Target, a bacterial metal-sensitive transcriptional regulator: MNKNICHPEKIVSQLHRIEGQVRAVEKMYNEKRDVEDIIRVVMAARASLDSVTRLLVDDKVSGCYDKSKVVKKKELLKLIDVFFNIT

Starting binder, an antibody Fv: VH: EVQLVESGAEVKKPGSSVKVSCKASGDSFAIYALSWVRQAPGQGLEWMGGILPVADMTNYAQKFQGRVTITADESTSTAYMELSSLRSEDTAVYYCARDLNSIFADGDIAYALDVWGQGTTVTVSS VL: QSALTQPASVSGSLGQSVTISCTGSSSDVGGYGDISWYQQHPGKAPNLMIYDTKRASGVSNRFSGSKSGNTASLTISGLQAEDEADYYCSSELYFLRYVFGGGTKLTVL

Here is the predicted structure of the unmutated complex.
């Protein structure tokens, strides 16, 4: 008996926070806020997107998107490879 | 250290509106999300809505949608919650509360309401 | 809000341990996000005690949080008279949207 944990609510919540971060960058830029603070928000948004991607990978491995609900290690490694090749 | 100071107690008639203020001390008002939470006498805590001022982003609990308006004035470091069409069941203590992390926090962060105002008592009586 | 369920009351004797539960009411794929815990004494604002499983600054190590599946737990060891209060769990369902449990009154005997 095992029930894999999936994170649909957390993924959507994090995306909404990232939306807030991006909106803040635009507003701060238009208000001529300190550029170092703007960059800090940009960097935080990047890290937040990385967090969402890790959750998506975790959920895929946990079978959240497949009828079988089980993903082999080989498919996990492929997902990770695709991920790092984009960067 | 940040503190949140709310406006004073209010007595209102049914059908009117109330606007409660929440003034933040310190430098970082706009970069923290701020929530409004109420508590009727003898009852539990009830989240009403929140705002992230630097993003001009708001969200409201469905129960209060259409009656509540949350705004912020960055120049005075003050958030406002206005509740319209008051009824006797709106009698409660209204708290403002600030999120633990600023918009600069990154990655997989925890969400919690770290700093609370002292509460504003609103009494709605006929 | 069907999000978080807590017992209405719990009690314990001085020096003993007590555990307060907080259960998500439904999920196809698991529980809500990270759970936070608040202590509220009569006439005062809530005070953050636990976020996720970590203690907030200044909170005694007698307070600990844990989570398993859809249930989070607050455990208070070495009960003291000042621990008598209402305790609320909370979760952020969506950024800028919180839900609270119904609250638990802790009585210290």
């Amino acid at each position: 008996m095992n029930k894999n944990i999936c994170h649909p609510e957390k993924i959507v919540s994090q995306l909404h926070r990232i939306e807030g971060q991006v909106r803040a960058v635009e507003k701060m830029y238009n208000e001529k806020r300190d550029v170092e603070d703007i960059i800090r928000v940009v960097m935080a948004a990047r890290a937040s997107l990385d967090s969402v991607t890790r959750l998506l990978v975790d959920d895929k491995v946990s079978g959240c998107y497949d009828k079988s609900k089980v993903v082999k290690k080989k498919e996990l490694l492929k997902l990770i490879d695709v991920f790092f090749n984009i960067t | 250290e940040v503190q949140l100071v709310e406006s004073g107690a209010e007595v209102k008639k049914p059908g009117s509106s109330v606007k409660v203020s929440c003034k933040a001390s310190g430098d970082s008002f706009a970069i923290y999300a701020l929530s409004w939470v109420r508590q009727a006498p003898g009852q539990g805590l009830e989240w009403m809505g929140g705002i992230l001022p630097v993003a001009d982003m708001t969200n409201y609990a469905q129960k209060f949608q259409g009656r509540v308006t949350i705004t912020a004035d960055e120049s005075t470091s003050t958030a406002y919650m206005e509740l319209s069409s008051l009824r006797s069941e709106d009698t409660a203590v209204y708290y403002c509360a600030r999120d633990l992390n600023s918009i600069f926090a990154d990655g997989d962060i925890a969400y919690a309401l770290d700093v609370w105002g002292q509460g504003t008592t609103v009494t709605v009586s006929s | 809000q069907s999000a978080l369920t807590q017992p209405a009351s719990v009690s314990g004797s001085l020096g003993q341990s007590v555990t307060i539960s907080c259960t998500g009411s439904s999920s196809d794929v698991g529980g809500y996000g990270d759970i936070s815990w608040y202590q509220q004494h009569p006439g005062k604002a809530p005070n953050l005690m636990i976020y996720d499983t970590k203690r907030a600054s200044g909170v005694s190590n007698r307070f600990s949080g844990s989570k398993s599946g859809n249930t989070a737990s607050l455990t208070i060891s070495g009960l003291q008279a000042e621990d008598e209060a209402d305790y609320y769990c909370s979760s952020e369902l969506y950024f800028l949207r919180y839900v609270f449990g119904g609250g638990t009154k802790l009585t210290v005997l």

The site is a largely helical surface. In the binder's heavy chain (HC), CDR-H2 lies along the target from His16 to Met28, while CDR-H3 crosses Arg17 and Gln21 to reach a second helical stretch, from Asp37 to Ala47. The light chain (LC) meets the target between Lys10 and Arg17. All structures and binding outcomes described here are computed, not measured.

Binder residues carry the prefix HC or LC, and residues without a prefix belong to the target. Numbering runs sequentially along each chain and follows no antibody scheme. Each mutant is made from, and compared with, the parent sequence, meaning the best design up to that point.

## Mutant 1: two aromatic residues

Where HC Phe104His + LC Tyr94Ser is introduced, predicted affinity falls sharply. In the parent, HC Phe104 rests against Asp37, Arg40 and Val41, and LC Tyr94 against Val12 and His16. The mutant cannot be placed reliably on the target, so its contacts are unknown. Both mutations remove nonpolar surface, a plausible cause, but their effects cannot be separated here.

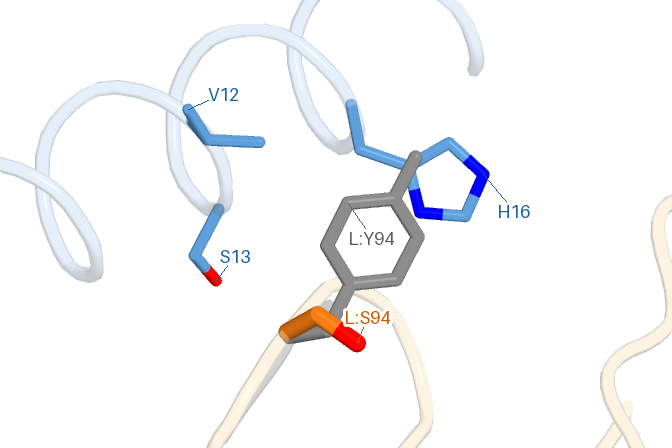
LC Tyr94Ser, overlaid on the parent's pose near Val12, Ser13 and His16, with the old side chain gray, the new one orange and target residues blue. The close-ups each come from a single predicted structure, whose polar contacts are dashed; the discussion ignores those that don't recur across predictions.

## Mutant 2: glycine in CDR-H3

The HC Asp106Gly change is predicted to help, and this mutant becomes the parent sequence. The aspartate sits against Ala44 and Ala47, which glycine only grazes. The neighboring HC Gly107 gains a backbone hydrogen bond to Ser48, and LC Tyr94 gains a hydrogen bond to His16. Alanine methyl groups offer a carboxylate no polar partner, so removing it probably saves a desolvation cost and lets the loop settle.

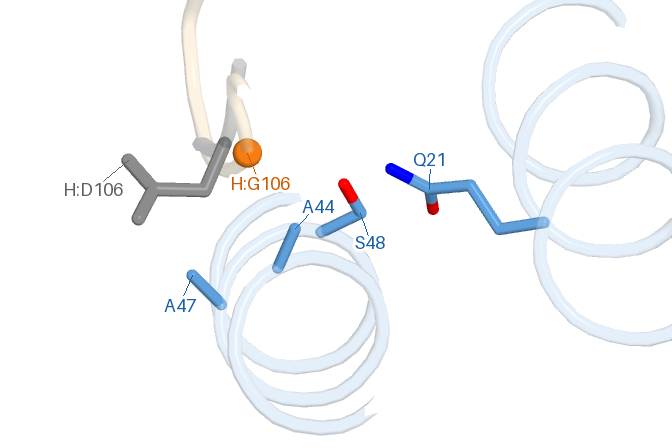
HC Asp106Gly beside Gln21, Ala44, Ala47 and Ser48.

## Mutant 3: a conservative pair

The net result of HC Asp56Asn + HC Ile103Val is essentially unaffected binding in the prediction, and the parent stays. HC Asn56 keeps the backbone hydrogen bond to Arg23 but forfeits the salt bridge to Lys27. HC Val103 retains its backbone bond to Gln21 and its contact with Val41, though it no longer nestles against Gln21. HC Met57 and LC Tyr94 also shed some packing. These losses appear tolerable, perhaps because the backbone bonds survive.

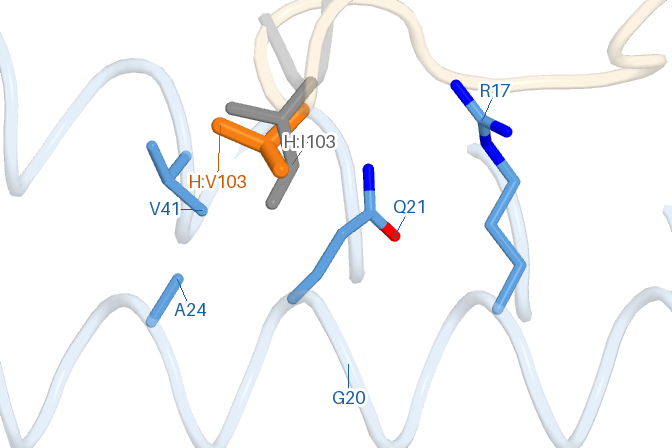
HC Ile103Val among Arg17, Gly20, Gln21, Ala24 and Val41.

## Mutant 4: an added carbon in CDR-H2

In the HC Val54Ile mutant, the modelled interaction with the target is preserved, and the parent is kept. Both branched side chains lie against Ala24 and Met28. The extra carbon suits this nonpolar patch but reaches no new partner.

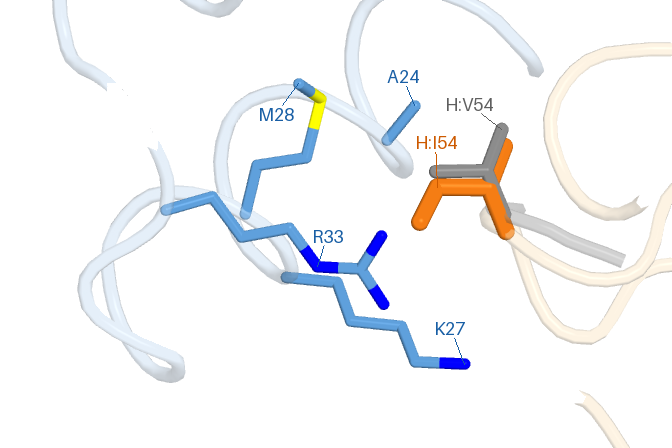
HC Val54Ile near Ala24, Lys27, Met28 and Arg33.

## Mutant 5: threonine in CDR-H3

With HC Gly106Thr, the binder's predicted hold on the target loosens. Threonine restores contact with Ala44 and Ala47, but backbone hydrogen bonds from HC Ala105 to Gln21 and from HC Gly107 to Ser48 disappear, while HC Ile103 gains one to Arg17. Since neutral threonine and charged aspartate both trail glycine, bulk or restricted backbone geometry is a likelier common cause than charge.

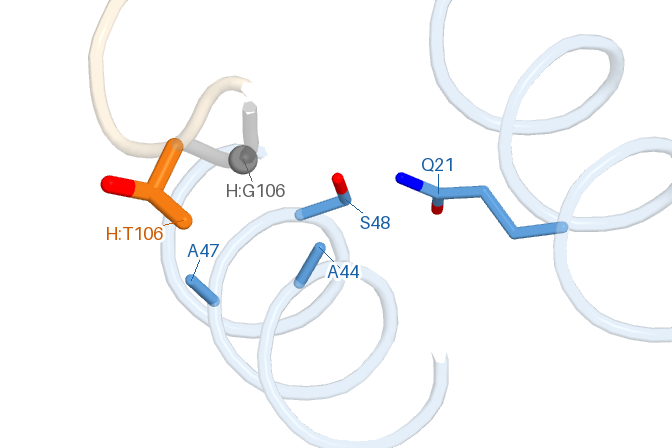
HC Gly106Thr beside Gln21, Ala44, Ala47 and Ser48.

## Mutant 6: both third loops

Where HC Ile103Pro + LC Leu93Val is introduced, computed affinity drops steeply. HC Ile103 normally touches Val41 and Gln21 and bonds to the latter through its backbone, whereas LC Leu93 merely brushes Glu9 and Ser13. No dependable binding geometry emerges for the mutant. Proline, which lacks an amide hydrogen and constrains the backbone, is the more likely cause, although it is not tested alone.

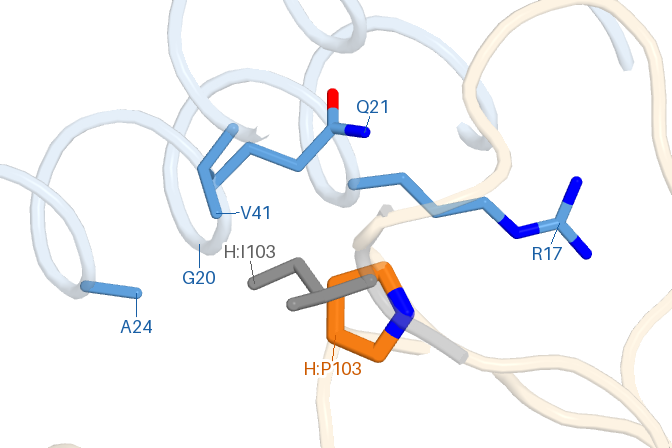
HC Ile103Pro with Arg17, Gly20, Gln21, Ala24 and Val41.

## Mutant 7: a longer acid in CDR-L1

The LC Asp34Glu change seems to do nothing to predicted binding and is not carried forward. Either acid forms a salt bridge with Lys10, whose flexible side chain presumably accommodates the difference in length.

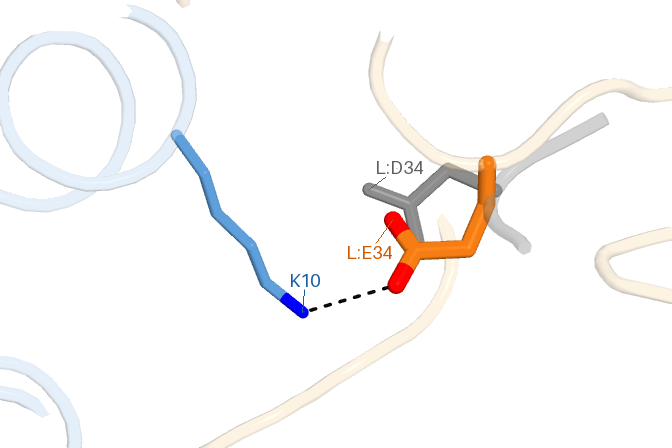
LC Asp34Glu next to Lys10.

## Mutant 8: imidazole for phenyl

The verdict on HC Phe104His alone is much poorer predicted binding. Histidine makes no stable contact in place of those with Asp37, Arg40 and Val41, and the binder adopts a different pose. The smaller, more polar ring is probably a poor match for Val41 and the aliphatic part of Arg40. This mutation could by itself account for the loss in mutant 1, leaving the effect of LC Tyr94Ser unresolved.

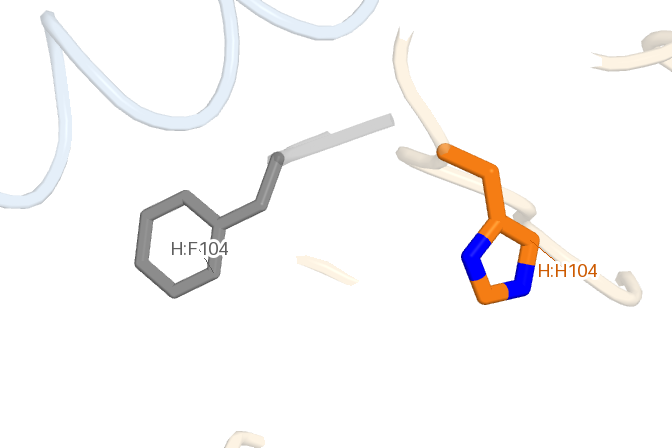
HC Phe104His, with the parent overlaid on the new pose and no target residue near enough to draw.

## Mutant 9: a ring and a charge

In the HC Phe104Ile + HC Asp108Asn mutant, the modelled interaction is greatly weakened. HC Ile104 only skims Val41 and Ala44, and HC Asn108 exchanges the salt bridge to Lys10 for a hydrogen bond to Ser51. CDR-H2 also loses contacts with His16, Glu19 and Arg23. Hydrophobicity may be no substitute for the reach of a flat ring, but the lost charge could contribute too.

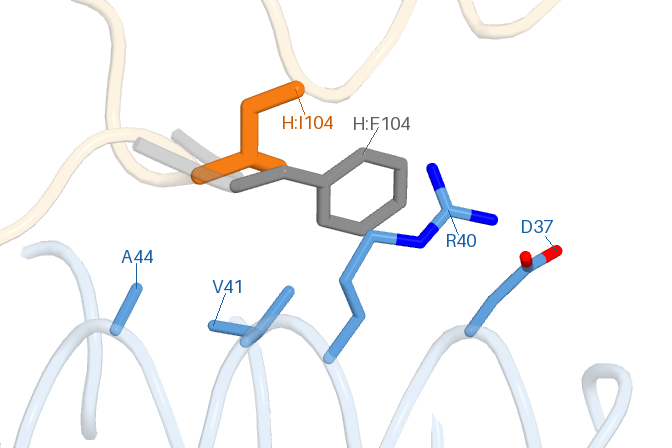
HC Phe104Ile near Asp37, Arg40, Val41 and Ala44.

## Mutant 10: leucine in CDR-L3

With LC Glu92Leu, the binder's predicted hold tightens, and the mutant becomes the new parent sequence. Both side chains make only glancing contact with Ser13, so the contacts do not explain the gain. Removing a charge at the edge of the interface, or supporting the loop better, are possible reasons.

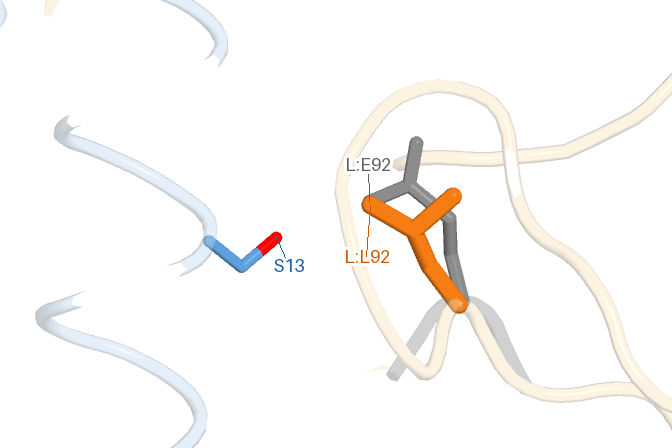
LC Glu92Leu beside Ser13.

## Mutant 11: neighbors in CDR-H2

Where HC Val54Met + HC Ala55Val is introduced, predicted affinity climbs, and both mutations enter the parent sequence. HC Met54 keeps Ala24 and Met28, extends to Lys27 and Arg33, and forms a backbone hydrogen bond to Lys27. HC Val55 shifts its packing from Gly20 to Arg23 and Ala24, retaining its backbone bond to Arg23. Meanwhile HC Pro53 loses its bond to Lys27, and HC Asp56 its links to Arg23 and Lys27. Fuller nonpolar coverage of the helix seems to outweigh these losses, though this mutant cannot apportion the credit.

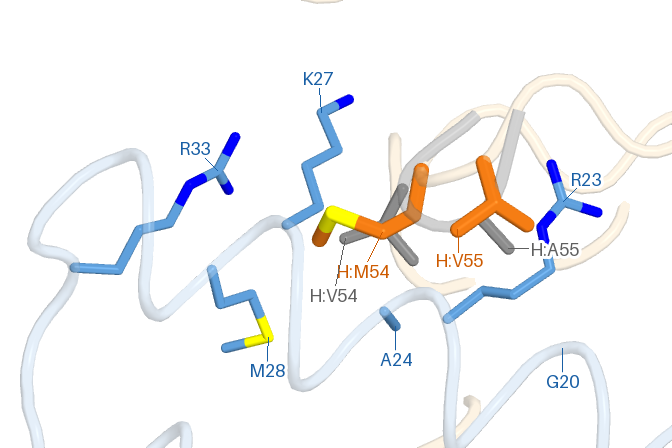
HC Val54Met + HC Ala55Val along Gly20, Arg23, Ala24, Lys27, Met28 and Arg33.

## Mutant 12: two heavy-chain loops

The HC Met57Glu + HC Phe104Val change is predicted to hurt badly. HC Met57 spans His16, Glu19 and Gly20, whereas glutamate engages only His16 and may be repelled by Glu19. HC Val104 scarcely reaches Arg40 and Ala44. The backbone bond from HC Val55 to Arg23 is lost, and Lys10 switches partners from HC Asp108 to LC Asp34. The result fits the other replacements of HC Phe104, so the cost of the glutamate remains uncertain.

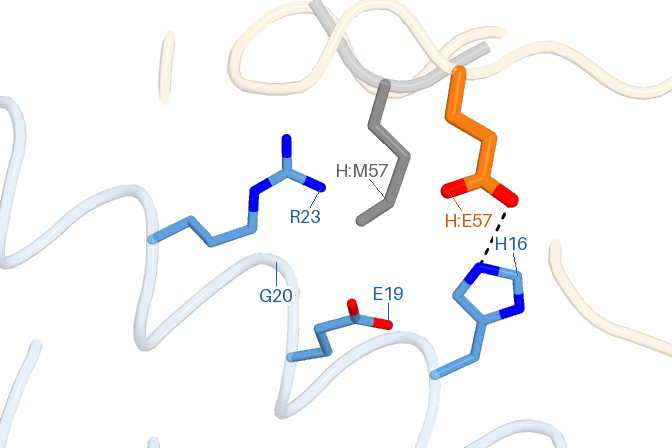
HC Met57Glu with His16, Glu19, Gly20 and Arg23.

## Mutant 13: a larger ring at Arg17

The net result of HC Tyr111Trp is poorer computed binding. Either ring leans on Arg17, a common pairing of aromatic and cationic groups, but HC Ile103 loses its packing against Gln21. The bulkier indole may fit the loop less well, though the contacts give no clear explanation.

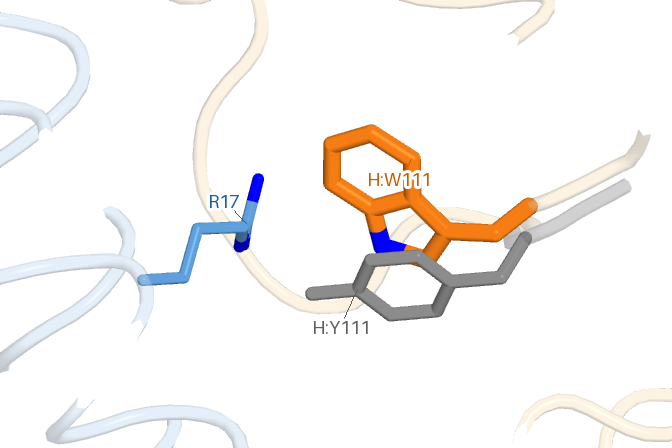
HC Tyr111Trp beside Arg17.

## Mutant 14: aromatic hydroxyl groups

In the HC Tyr111Phe + LC Phe95Tyr mutant, the predicted interaction is preserved, and the parent stands. HC Phe111 still meets Arg17, while LC Tyr95 keeps His16, Arg17 and the backbone bond to Ser13. The rings appear to matter more than the hydroxyls. HC Ile103 loses its Gln21 packing here too, so that loss alone is unlikely to explain the tryptophan result.

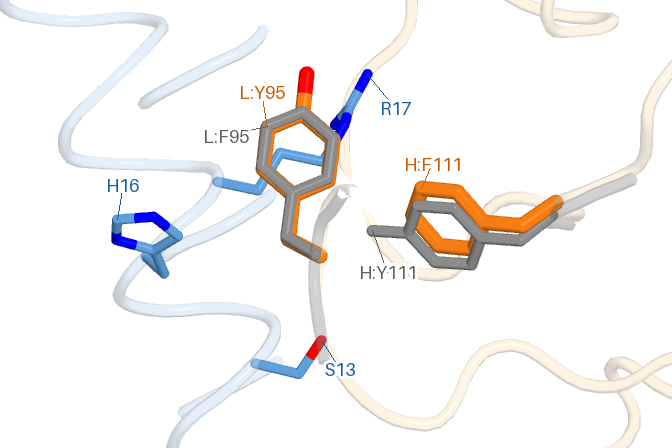
HC Tyr111Phe + LC Phe95Tyr around Ser13, His16 and Arg17.

## Mutant 15: a charge reversal

With LC Asp28Arg, the binder's expected hold is essentially unchanged, and the mutation is not retained. The aspartate has no lasting contact with the target, and arginine just reaches Glu9. Opposite charges probably contribute little when they meet so loosely.

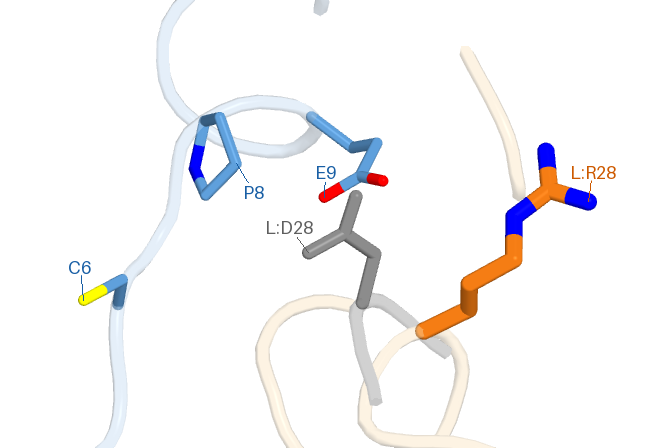
LC Asp28Arg near Cys6, Pro8 and Glu9.

## Mutant 16: light-chain aromatics

Where LC Tyr32His + LC Phe95Asn is introduced, predicted affinity declines. LC Tyr32 lies against Glu9, whereas histidine only brushes Cys6. LC Asn95 touches and hydrogen-bonds to His16 but gives up Arg17 and the backbone bond to Ser13. New contacts form elsewhere with Lys10, Ser13 and Gly20, while HC Met54 and HC Glu74 release Arg33. Reduced aromatic packing may shift the whole binder, with either mutation or both responsible.

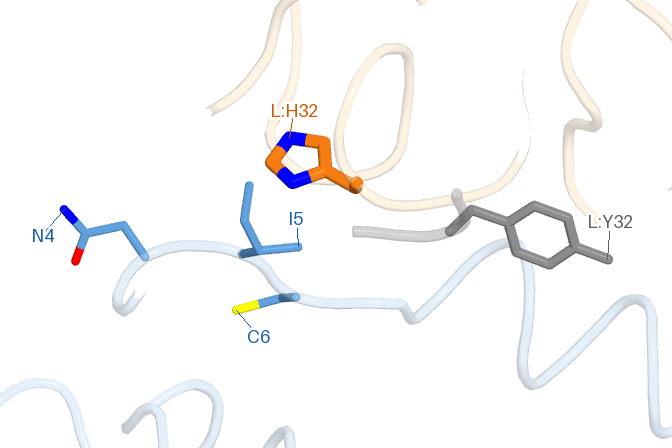
LC Tyr32His near Asn4, Ile5 and Cys6, with the parent overlaid on the new pose.

## Mutant 17: CDR-H3 and CDR-L1

The HC Gly107Leu + LC Asp28Ser change seems to hurt modelled binding. HC Leu107 contacts Ala47, but the backbone bond to Ser48 is gone, as is the salt bridge from HC Asp108 to Lys10. Neither LC Asp28 nor LC Ser28 steadily touches the target, which suggests that the leucine is responsible, perhaps by displacing the loop.

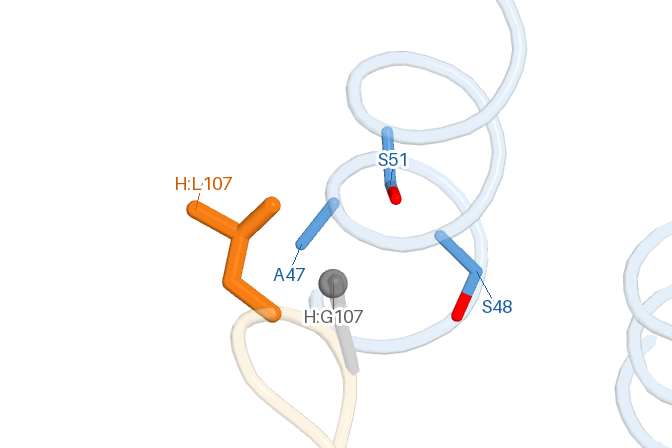
HC Gly107Leu beside Ala47, Ser48 and Ser51.

## Mutant 18: branching in CDR-H2

The verdict on HC Met54Ile is that predicted binding is about the same, so methionine stays. Isoleucine keeps Ala24, Met28 and the backbone bond to Lys27, but no longer lies along Lys27 and Arg33. That extra reach thus seems dispensable. Because isoleucine also matches valine in mutant 4, HC Ala55Val is the likelier source of the gain in mutant 11, although it is never made alone.

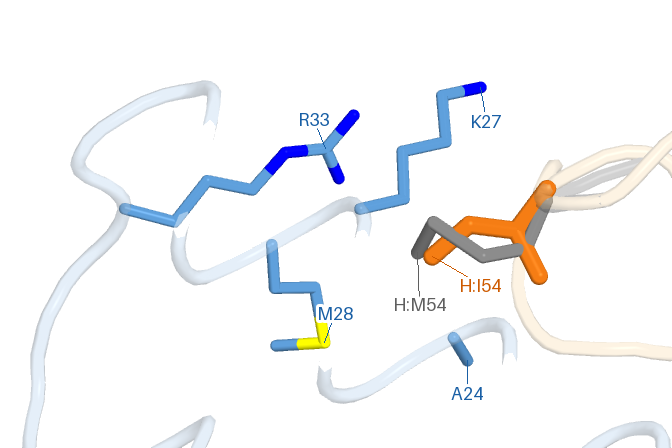
HC Met54Ile near Ala24, Lys27, Met28 and Arg33.

## The resulting design and the target's preferences

The best design is mutant 11, which carries HC Val54Met + HC Ala55Val + HC Asp106Gly + LC Glu92Leu. Its interface is modelled with confidence, and it is predicted to bind far better than the starting binder.

Its sequence: VH: EVQLVESGAEVKKPGSSVKVSCKASGDSFAIYALSWVRQAPGQGLEWMGGILPMVDMTNYAQKFQGRVTITADESTSTAYMELSSLRSEDTAVYYCARDLNSIFAGGDIAYALDVWGQGTTVTVSS VL: QSALTQPASVSGSLGQSVTISCTGSSSDVGGYGDISWYQQHPGKAPNLMIYDTKRASGVSNRFSGSKSGNTASLTISGLQAEDEADYYCSSLLYFLRYVFGGGTKLTVL

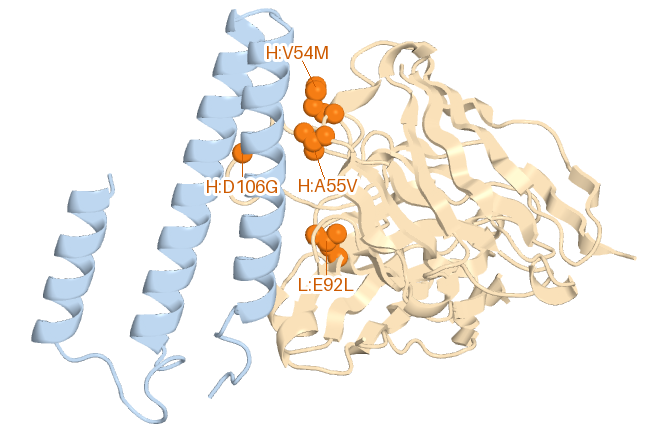
The final complex, with the target pale blue, the binder pale orange and side chains that differ from the start as orange spheres.

The predictions favor a CDR-H3 that combines an aromatic anchor with a close-fitting backbone. The anchor is HC Phe104, set against Asp37, Arg40 and Val41. Around it, the backbone bonds to Arg17, Gln21 and Ser48, with isoleucine or valine at HC 103 and glycine at HC 106 and HC 107. HC Asp108 pairs with Lys10, although its separate worth is untested.

Elsewhere they favor nonpolar side chains: methionine or isoleucine at HC 54 over Ala24 and Met28, valine at HC 55, and leucine rather than glutamate at LC 92. HC Met57 and LC Tyr94 remain beside His16, and phenylalanine or tyrosine serves at HC 111 and LC 95 around Arg17.

The predictions argue most strongly against replacing HC Phe104. They also disfavor aspartate or threonine at HC 106 and tryptophan at HC 111 and, on the less direct evidence of double mutants, proline at HC 103, bulk at HC 107 and smaller polar residues in place of the light-chain aromatics.